# Shaping a Minibinder to a Cyclic Nucleotide-Binding Domain Protein

The target is a cyclic nucleotide-binding domain-containing protein from Planctomycetales: MQYPSTADSGILINSLVIETHAARLLADLSEGERGLLVRIMTAQDFGPEEVIVQQGSVTRNVWMVLAGECAVIKEPPIGSPAKPVSLAVLKPLDVFGEMTLLDPEPHVATVQATTDVRTLRLRGRDFDDLLDAQPRLACRLTCNLLRIVSDRLRSVDEQLTGCLDDHQLRQQRQSWQQLRERLGKLYAGSPA

The starting design is a three-helix minibinder of 64 residues: MKKSPREKLFEALLDVAEELLENDPDDEEGWRIIEAAAYIVYTSGSADFSEELKERFERLFKGS

Predicted starting complex, target first:
């Protein structure tokens, strides 16, 4: 499938806004809020094999895939004979880079286009401006990003099981399980 | 001194949650925002935030 031109990107973006229940980043936003968010994001394209996010780098961008596919890859240490490990495939409406808005830490994995890819990018500066101008929308976006991160941590943690010794793995799993359990208790207690 | 992006986000989450829950203590969005704030404080060092912000969070979190 060929990816759309710039004019076709506008049509694709509008279609995504219309089909919003499938876009996890845009969940629970009003039509006006979704339109605003899409307008402040910038279309960005990548060719096959192009590295979008380098493991170990510190960047504050979030991308949502509009077309094509990306691979999430764990790179071995420099000089190691080990091979990179594919952790996930990102498809249209998937989001990546989101951890750096919530917790600006070095990226833990590389994201690489495997086809021609079109994305929408939200820069950290654009998010900071949104916090100032539309704080309720920014908080809704943060909640959506948190849910995406929570789901992805479960998947990535399980794929890394063989790469960590038993003690490190037990500690990491306990920390994430404790956080997930505490968040679950908040959900169960909140409706009251 | 400039607030870190993490502290700025945390403060915004608290501001919005306080407003929503003051209007309606059962506001589901307000509780989702408290959950987001909880994630940030539990995954960060508590020294990354002012004592005032940590106290505001604790009041919201425990009052739920």

The site is a largely helical, hydrophobic surface with charged edges. Binder helix 1 lies across target Phe127, Leu131, Pro135, Cys139 and Thr142, while helix 2 reaches target Leu146, Leu179, Leu183 and Leu186. Target Asp103, Asp132, Arg136 and Arg140 form salt bridges with the binder. Every structure and every effect on binding described here is computed rather than measured.

Each round alters the running best, and its substitutions are carried forward only if the prediction improves.

## The C-terminus and the middle of helix 1

Round 1. Bearing the S64N substitution, the binder is predicted to bind the target far less strongly. Binder Ser64, at the end of the chain, has no lasting contact with the target, yet with asparagine there the complex cannot be modelled reliably. The contacts do not explain this loss.

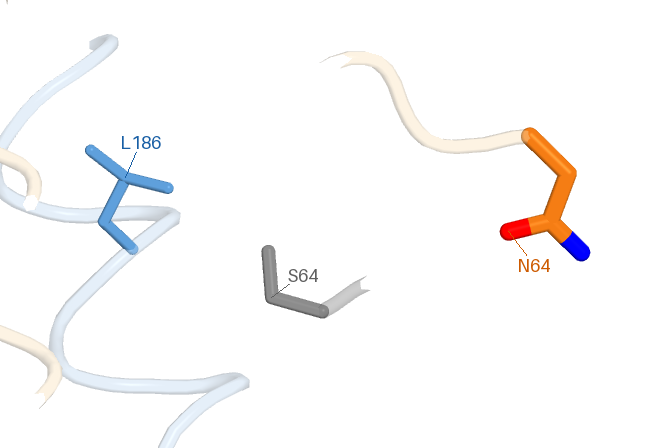
S64N overlaid on the earlier pose near target Leu186, with the old side chain gray, the new one orange and target residues blue. Throughout, dashed lines are the polar contacts of just the one model drawn; some don't hold up in repeat predictions, and the text doesn't count them.

Round 2. For A12V, the computed verdict is a gain. Binder Ala12, on helix 1, only grazes target Leu131 and Cys139, whereas valine rests against Leu131 and Pro135. Its additional methyl groups probably fill hydrophobic space that alanine leaves open. The Val12 design becomes the running best.

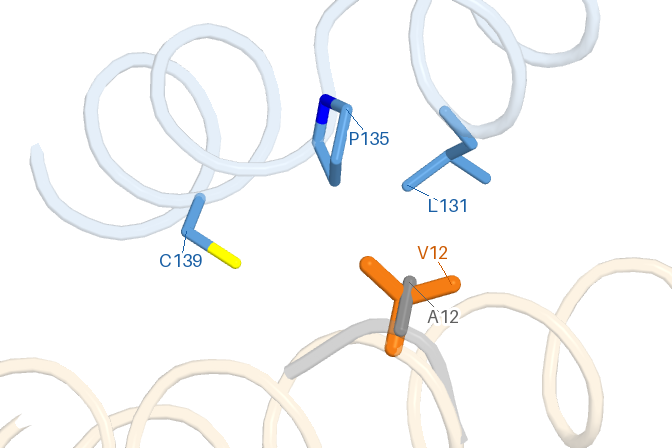
A12V beside target Leu131, Pro135 and Cys139.

## The hydrophobic faces of helices 1 and 2

Round 3. With Y42Q, predicted binding stays about where it was. Binder Tyr42, on helix 2, lies against target Leu179, while glutamine merely brushes Leu179, Arg182 and Leu186. The ring's packing seems to add little in this design. With no improvement, Tyr42 stays.

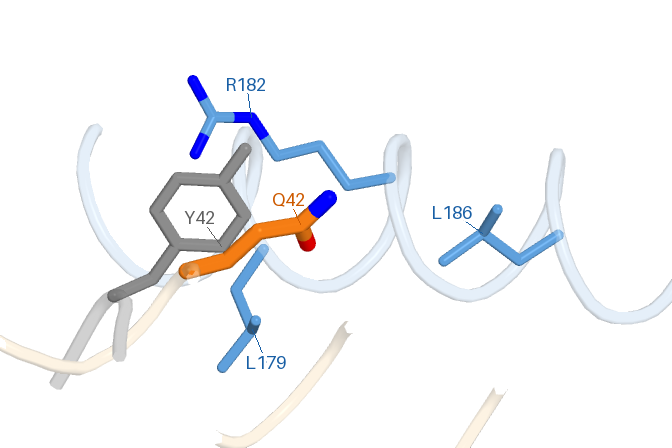
Y42Q with target Leu179, Arg182 and Leu186.

Round 4. The modelled binding outlook for V12I is negative. Isoleucine at binder position 12 meets target Leu131 and Pro135 just as valine does, so the contacts alone give no reason for the decline. Since valine outperforms both alanine and isoleucine, a plausible inference is that the space fits a small branched side chain and little more.

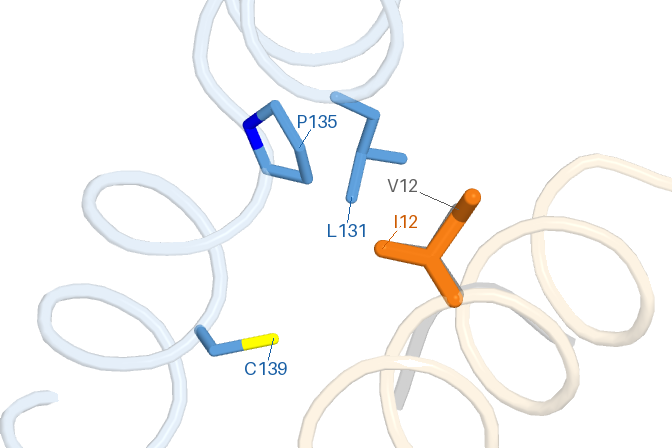
V12I beside target Leu131, Pro135 and Cys139.

Round 5. Bearing Y39F, the binder is expected to bind with essentially unchanged strength. Binder Tyr39, on helix 2, sits against target Leu146, Trp176 and Leu179 in the running best, and phenylalanine retains only the Leu146 packing. The hydroxyl group and the other contacts appear dispensable here. The substitution is not adopted.

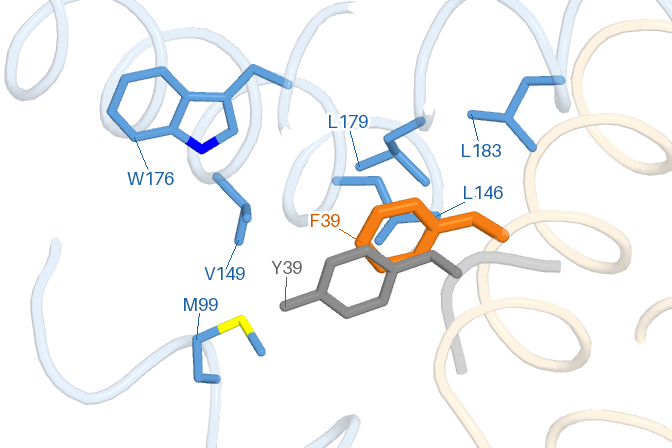
Y39F among target Met99, Leu146, Val149, Trp176, Leu179 and Leu183.

## The start of helix 1 and the end of helix 2

Round 6. For P5Y/D26T/E35F/Y42E, the computed verdict is a large loss. Binder Tyr5 keeps proline's contact with target Arg60 and adds Pro104, while binder loop position 26 makes no stable contact before or after. On helix 2, Phe35 adds target Arg182 to the Leu183 contact that glutamate made, and Glu42 still meets target Leu179.

The binder also moves. Its Ser44 gains a hydrogen bond to target Asp103, but its Leu20, Tyr39 and Phe61 lose their packing against target Arg136, Leu179 and Leu186, respectively. These losses may outweigh the local gains, although no single substitution can be blamed.

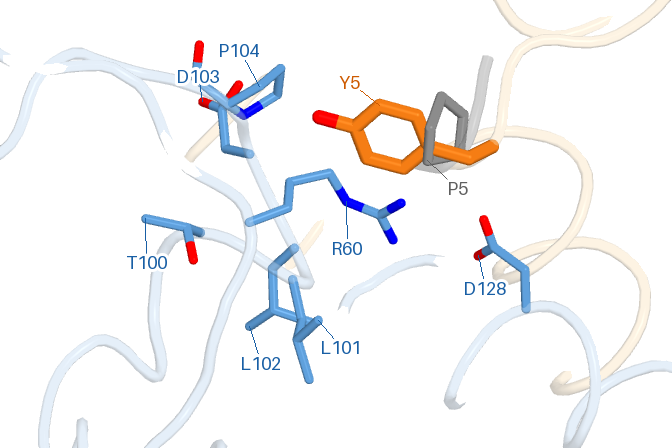
P5Y with target residues including Arg60, Leu102, Asp103 and Pro104.

Round 7. With L9W, predicted binding falls steeply. Binder Leu9, on helix 1, nestles among target Phe127, Leu131 and Thr142, and the tryptophan variant has no dependable placement on the target. The rigid indole ring is probably too large for a recess that accommodates leucine.

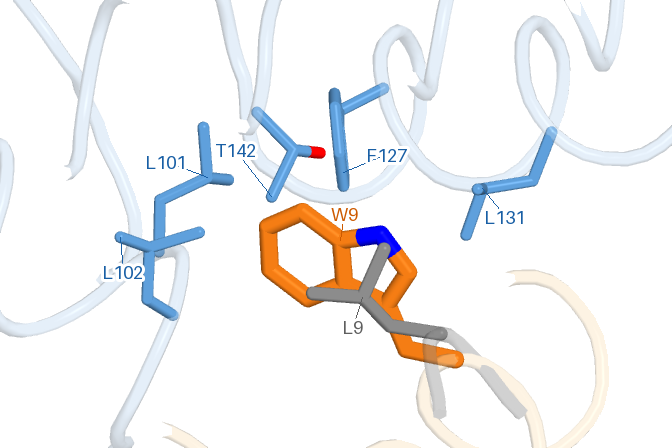
L9W overlaid on the earlier pose, with target Leu101, Leu102, Phe127, Leu131 and Thr142.

Round 8. The modelled binding outlook for R6Q/D15N/Y39F/T43V is positive. On helix 1, binder Gln6 gives up arginine's salt bridge to target Asp103 and lies against Pro104 instead. Position 15 loses a negative charge but has no persistent target contact in either form. On helix 2, Phe39 keeps target Leu146 and Trp176, loses Leu179, and gains Met99 and Leu102. Binder Val43 presses against target Asp103, which threonine only skimmed.

A less polar surface may fit better around target Met99 and Leu102. However, Y39F alone was neutral and the other substitutions are not isolated, so the credit belongs to the set. All four enter the running best.

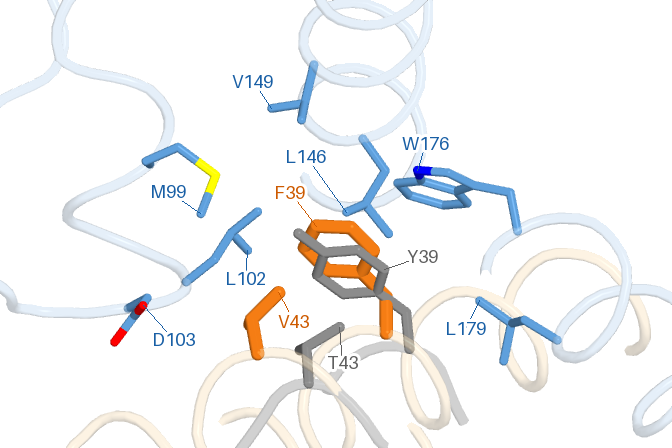
Y39F/T43V with target residues including Met99, Leu102, Asp103, Leu146 and Trp176.

Round 9. Bearing Q6D, the binder is predicted to bind less strongly. Binder Gln6 rests on target Pro104, but the shorter aspartate makes only a glancing contact with Leu102. It also brings a negative charge toward the loop that holds target Asp103. Lost packing and charge repulsion could both contribute.

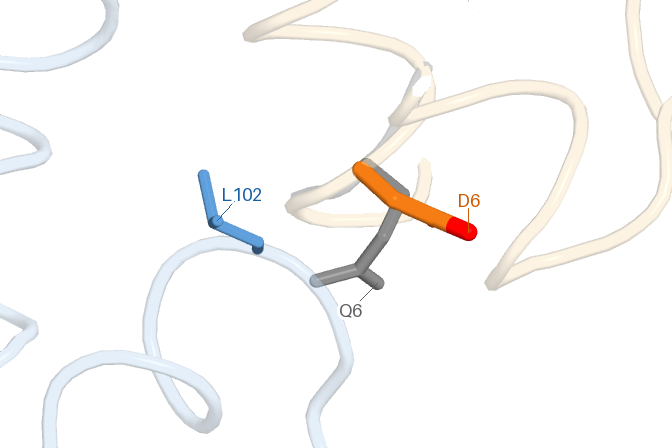
Q6D near target Leu102, with the old binder overlaid on the new pose.

## Helix 3 and the centre of the interface

Round 10. For R56Q, the computed verdict is neutral. Neither arginine nor glutamine at this position on binder helix 3 engages the target consistently, which probably explains why removing the charge matters so little. Arg56 is retained.

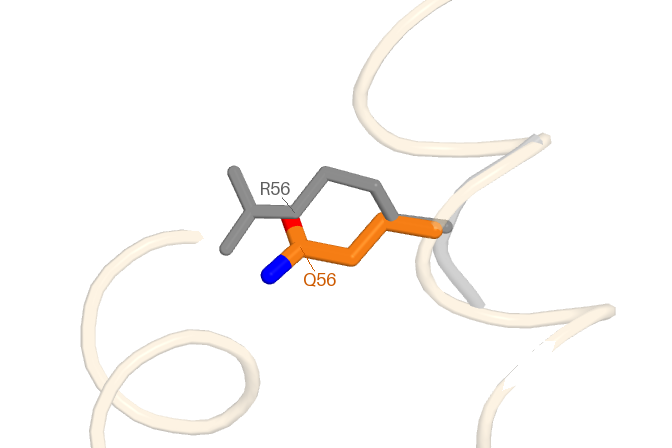
R56Q with the old binder overlaid on the new pose and no target residue near enough to draw.

Round 11. With L13G/E35R/A36I/L60I, predicted binding drops sharply. Binder Leu13 covers target Cys139 and Thr142, whereas glycine scarcely reaches Cys139. On helix 2, Ile36 turns alanine's faint contacts with target Thr142, Cys143 and Leu146 into firm packing and adds Cys139. Binder Arg35 trades a light touch on target Leu183 for one on Leu146, and binder position 60 remains without a stable partner.

As the binder shifts, its Val16 gains target Arg136, but its Leu20 loses that residue and its Leu9 loses target Thr142. Removing bulk from one helix while adding it to another may unseat the interface, and glycine may also destabilize helix 1. The individual effects cannot be separated.

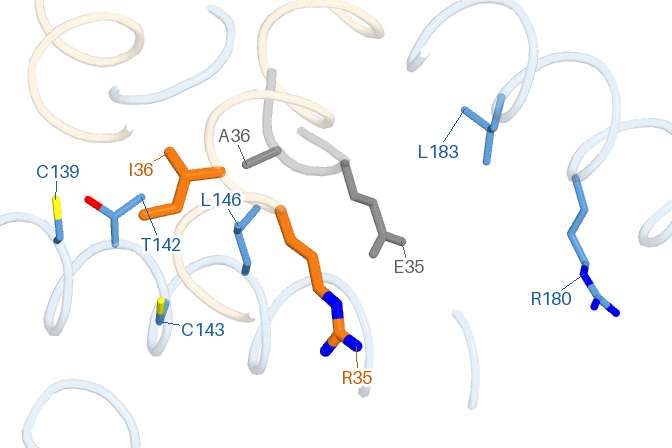
E35R/A36I with target Cys139, Thr142, Cys143, Leu146, Arg180 and Leu183.

Round 12. The modelled binding outlook for L9M is negative. Binder Met9 keeps target Phe127 and Leu131 but exchanges Thr142 for Leu102. Methionine is close to leucine in volume, though unbranched and more flexible. Together with the tryptophan result, this suggests that the recess selects for shape as well as hydrophobicity.

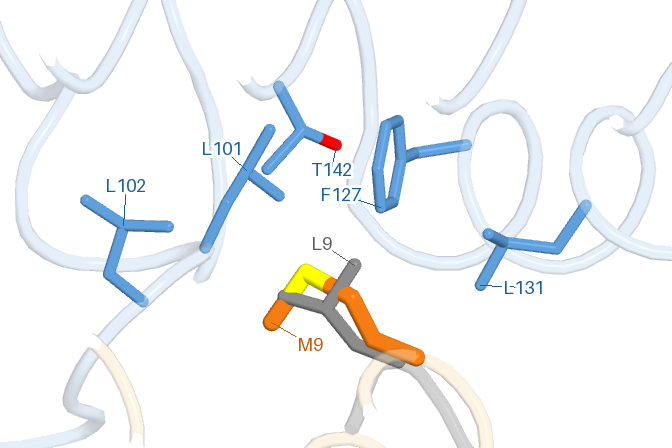
L9M among target Leu101, Leu102, Phe127, Leu131 and Thr142.

## Helix 2 and the charged rim

Round 13. Bearing E35L, the binder is expected to bind much less strongly. Binder Glu35 only brushes target Leu183 in the running best, yet the leucine variant yields no trustworthy bound arrangement. Direct contacts do not account for so large an effect. The heavy losses in rounds 6 and 11 also involved replacing Glu35, but this round shows that a substitution here can be costly by itself.

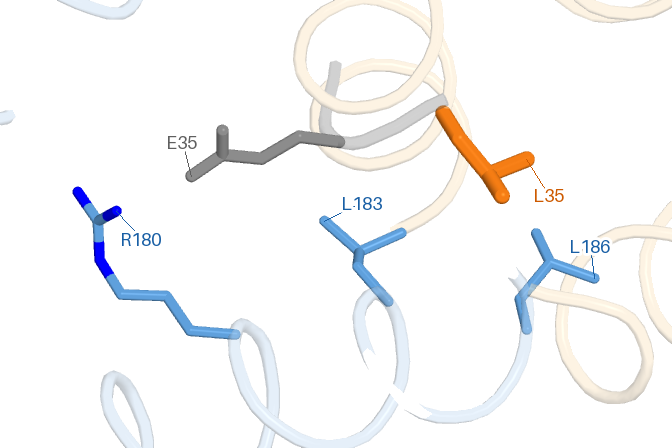
E35L overlaid on the earlier pose, with target Arg180, Leu183 and Leu186.

Round 14. For F39G, the computed verdict is a gain. Binder Phe39 sits against target Met99, Leu102, Leu146 and Trp176, while glycine makes only faint contact with Leu146, Leu183 and Leu186. The binder settles into a new position, in which its Val43 gains packing against target Leu102.

Glycine is usually unfavorable in a helix, but removing the ring may let helix 2 seat itself better. This reading also fits the similar performance of tyrosine and phenylalanine, which have nearly the same bulk. Gly39 is carried forward.

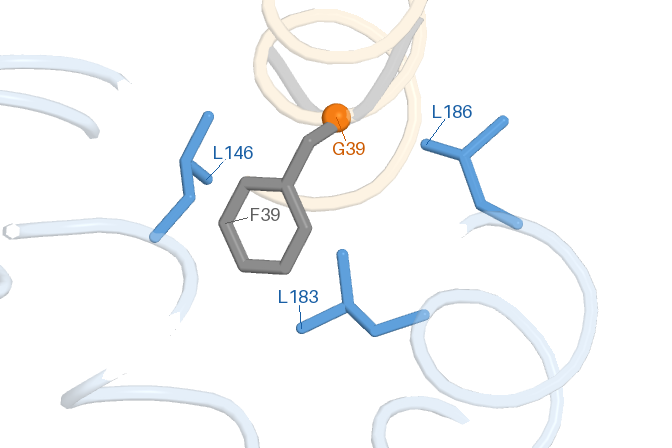
F39G with target Leu146, Leu183 and Leu186, the old binder overlaid on the new pose.

Round 15. With E29G/E35D/G39F/I40K, predicted binding goes far down. Binder Gly29 forfeits glutamate's salt bridges to target Arg136 and Arg140. Binder Asp35 keeps a slight contact with target Leu186 but loses one with Tyr187, and the restored Phe39 meets target Leu146 and Leu183. Binder Lys40 replaces isoleucine's packing against target Leu102 with a hydrogen bond to that residue's backbone.

The binder moves again, and its Glu19 gains a salt bridge to target Arg136 while its Val43 loses target Met99 and Leu102. The new polar contacts apparently cannot make up for what is lost. Reversing F39G probably contributes, although its share is unknown.

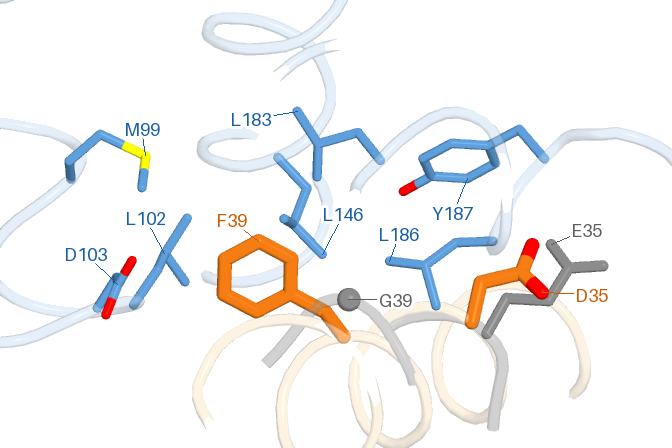
E35D/G39F with target residues including Met99, Leu102, Leu146, Leu183, Leu186 and Tyr187.

Round 16. The modelled binding outlook for N23E is neutral. Binder position 23, on helix 1, holds no lasting target contact with either side chain. Elsewhere, binder Val43 gains packing against target Leu179, and binder Glu29 loses its salt bridge to target Arg136. These changes may offset each other, and Asn23 stays.

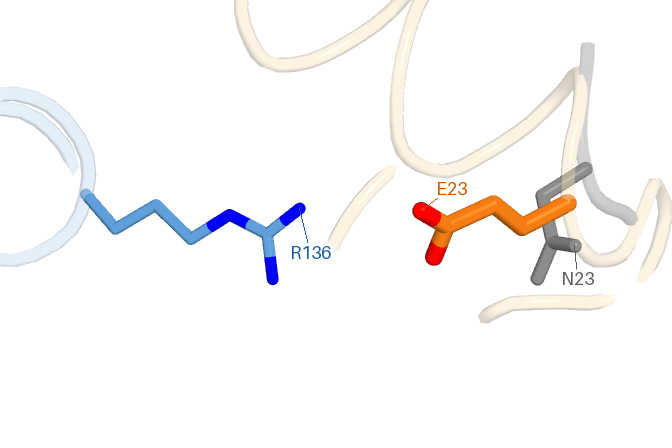
N23E near target Arg136.

## The whole interface

The best design overall is the one from round 14: MKKSPQEKLFEVLLNVAEELLENDPDDEEGWRIIEAAAGIVYVSGSADFSEELKERFERLFKGS

It differs from the start by R6Q/A12V/D15N/Y39G/T43V. Its interface is modelled with confidence, and its predicted binding is far better than that of the starting design.

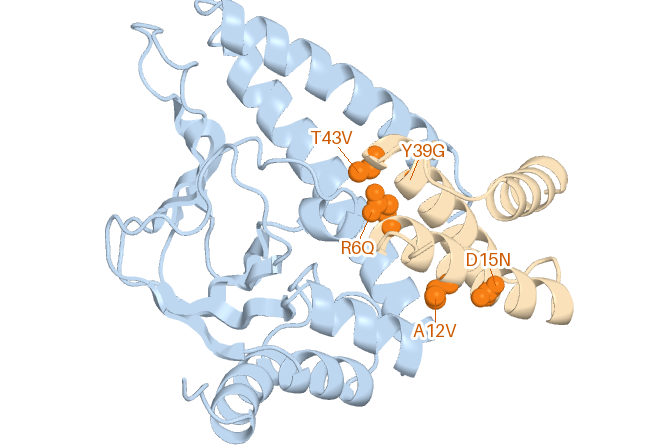
The whole final complex, with the target pale blue, the binder pale orange and the side chains that differ from the start as orange spheres.

On binder helix 1, the predictions favor closely fitted aliphatic side chains: leucine at position 9 against target Phe127, Leu131 and Thr142, and valine at position 12 against target Leu131 and Pro135. Binder Leu13, Val16 and Leu20 extend this hydrophobic strip. At its edges, binder Lys8 pairs with target Asp132, and binder Glu29 with target Arg136 and Arg140. These supporting residues are not tested individually.

On binder helix 2, the predictions favor glycine over an aromatic ring at position 39, at least alongside the round 8 substitutions. In that arrangement, the binder's hydrophobic Ile40 and Val43 cover target Leu102, and its Ala38 and Tyr42 join Phe61 of helix 3 against target Leu186. Glutamate is favored at binder position 35 despite its sparse contacts, and neutral glutamine suits position 6 beside target Pro104.

The predictions argue against tryptophan or methionine at binder position 9, isoleucine at 12, aspartate at 6, leucine at 35 and, for reasons the contacts leave unclear, asparagine at 64. Overall, they favor side chains matched in size and shape to the target's surface over added hydrophobic bulk.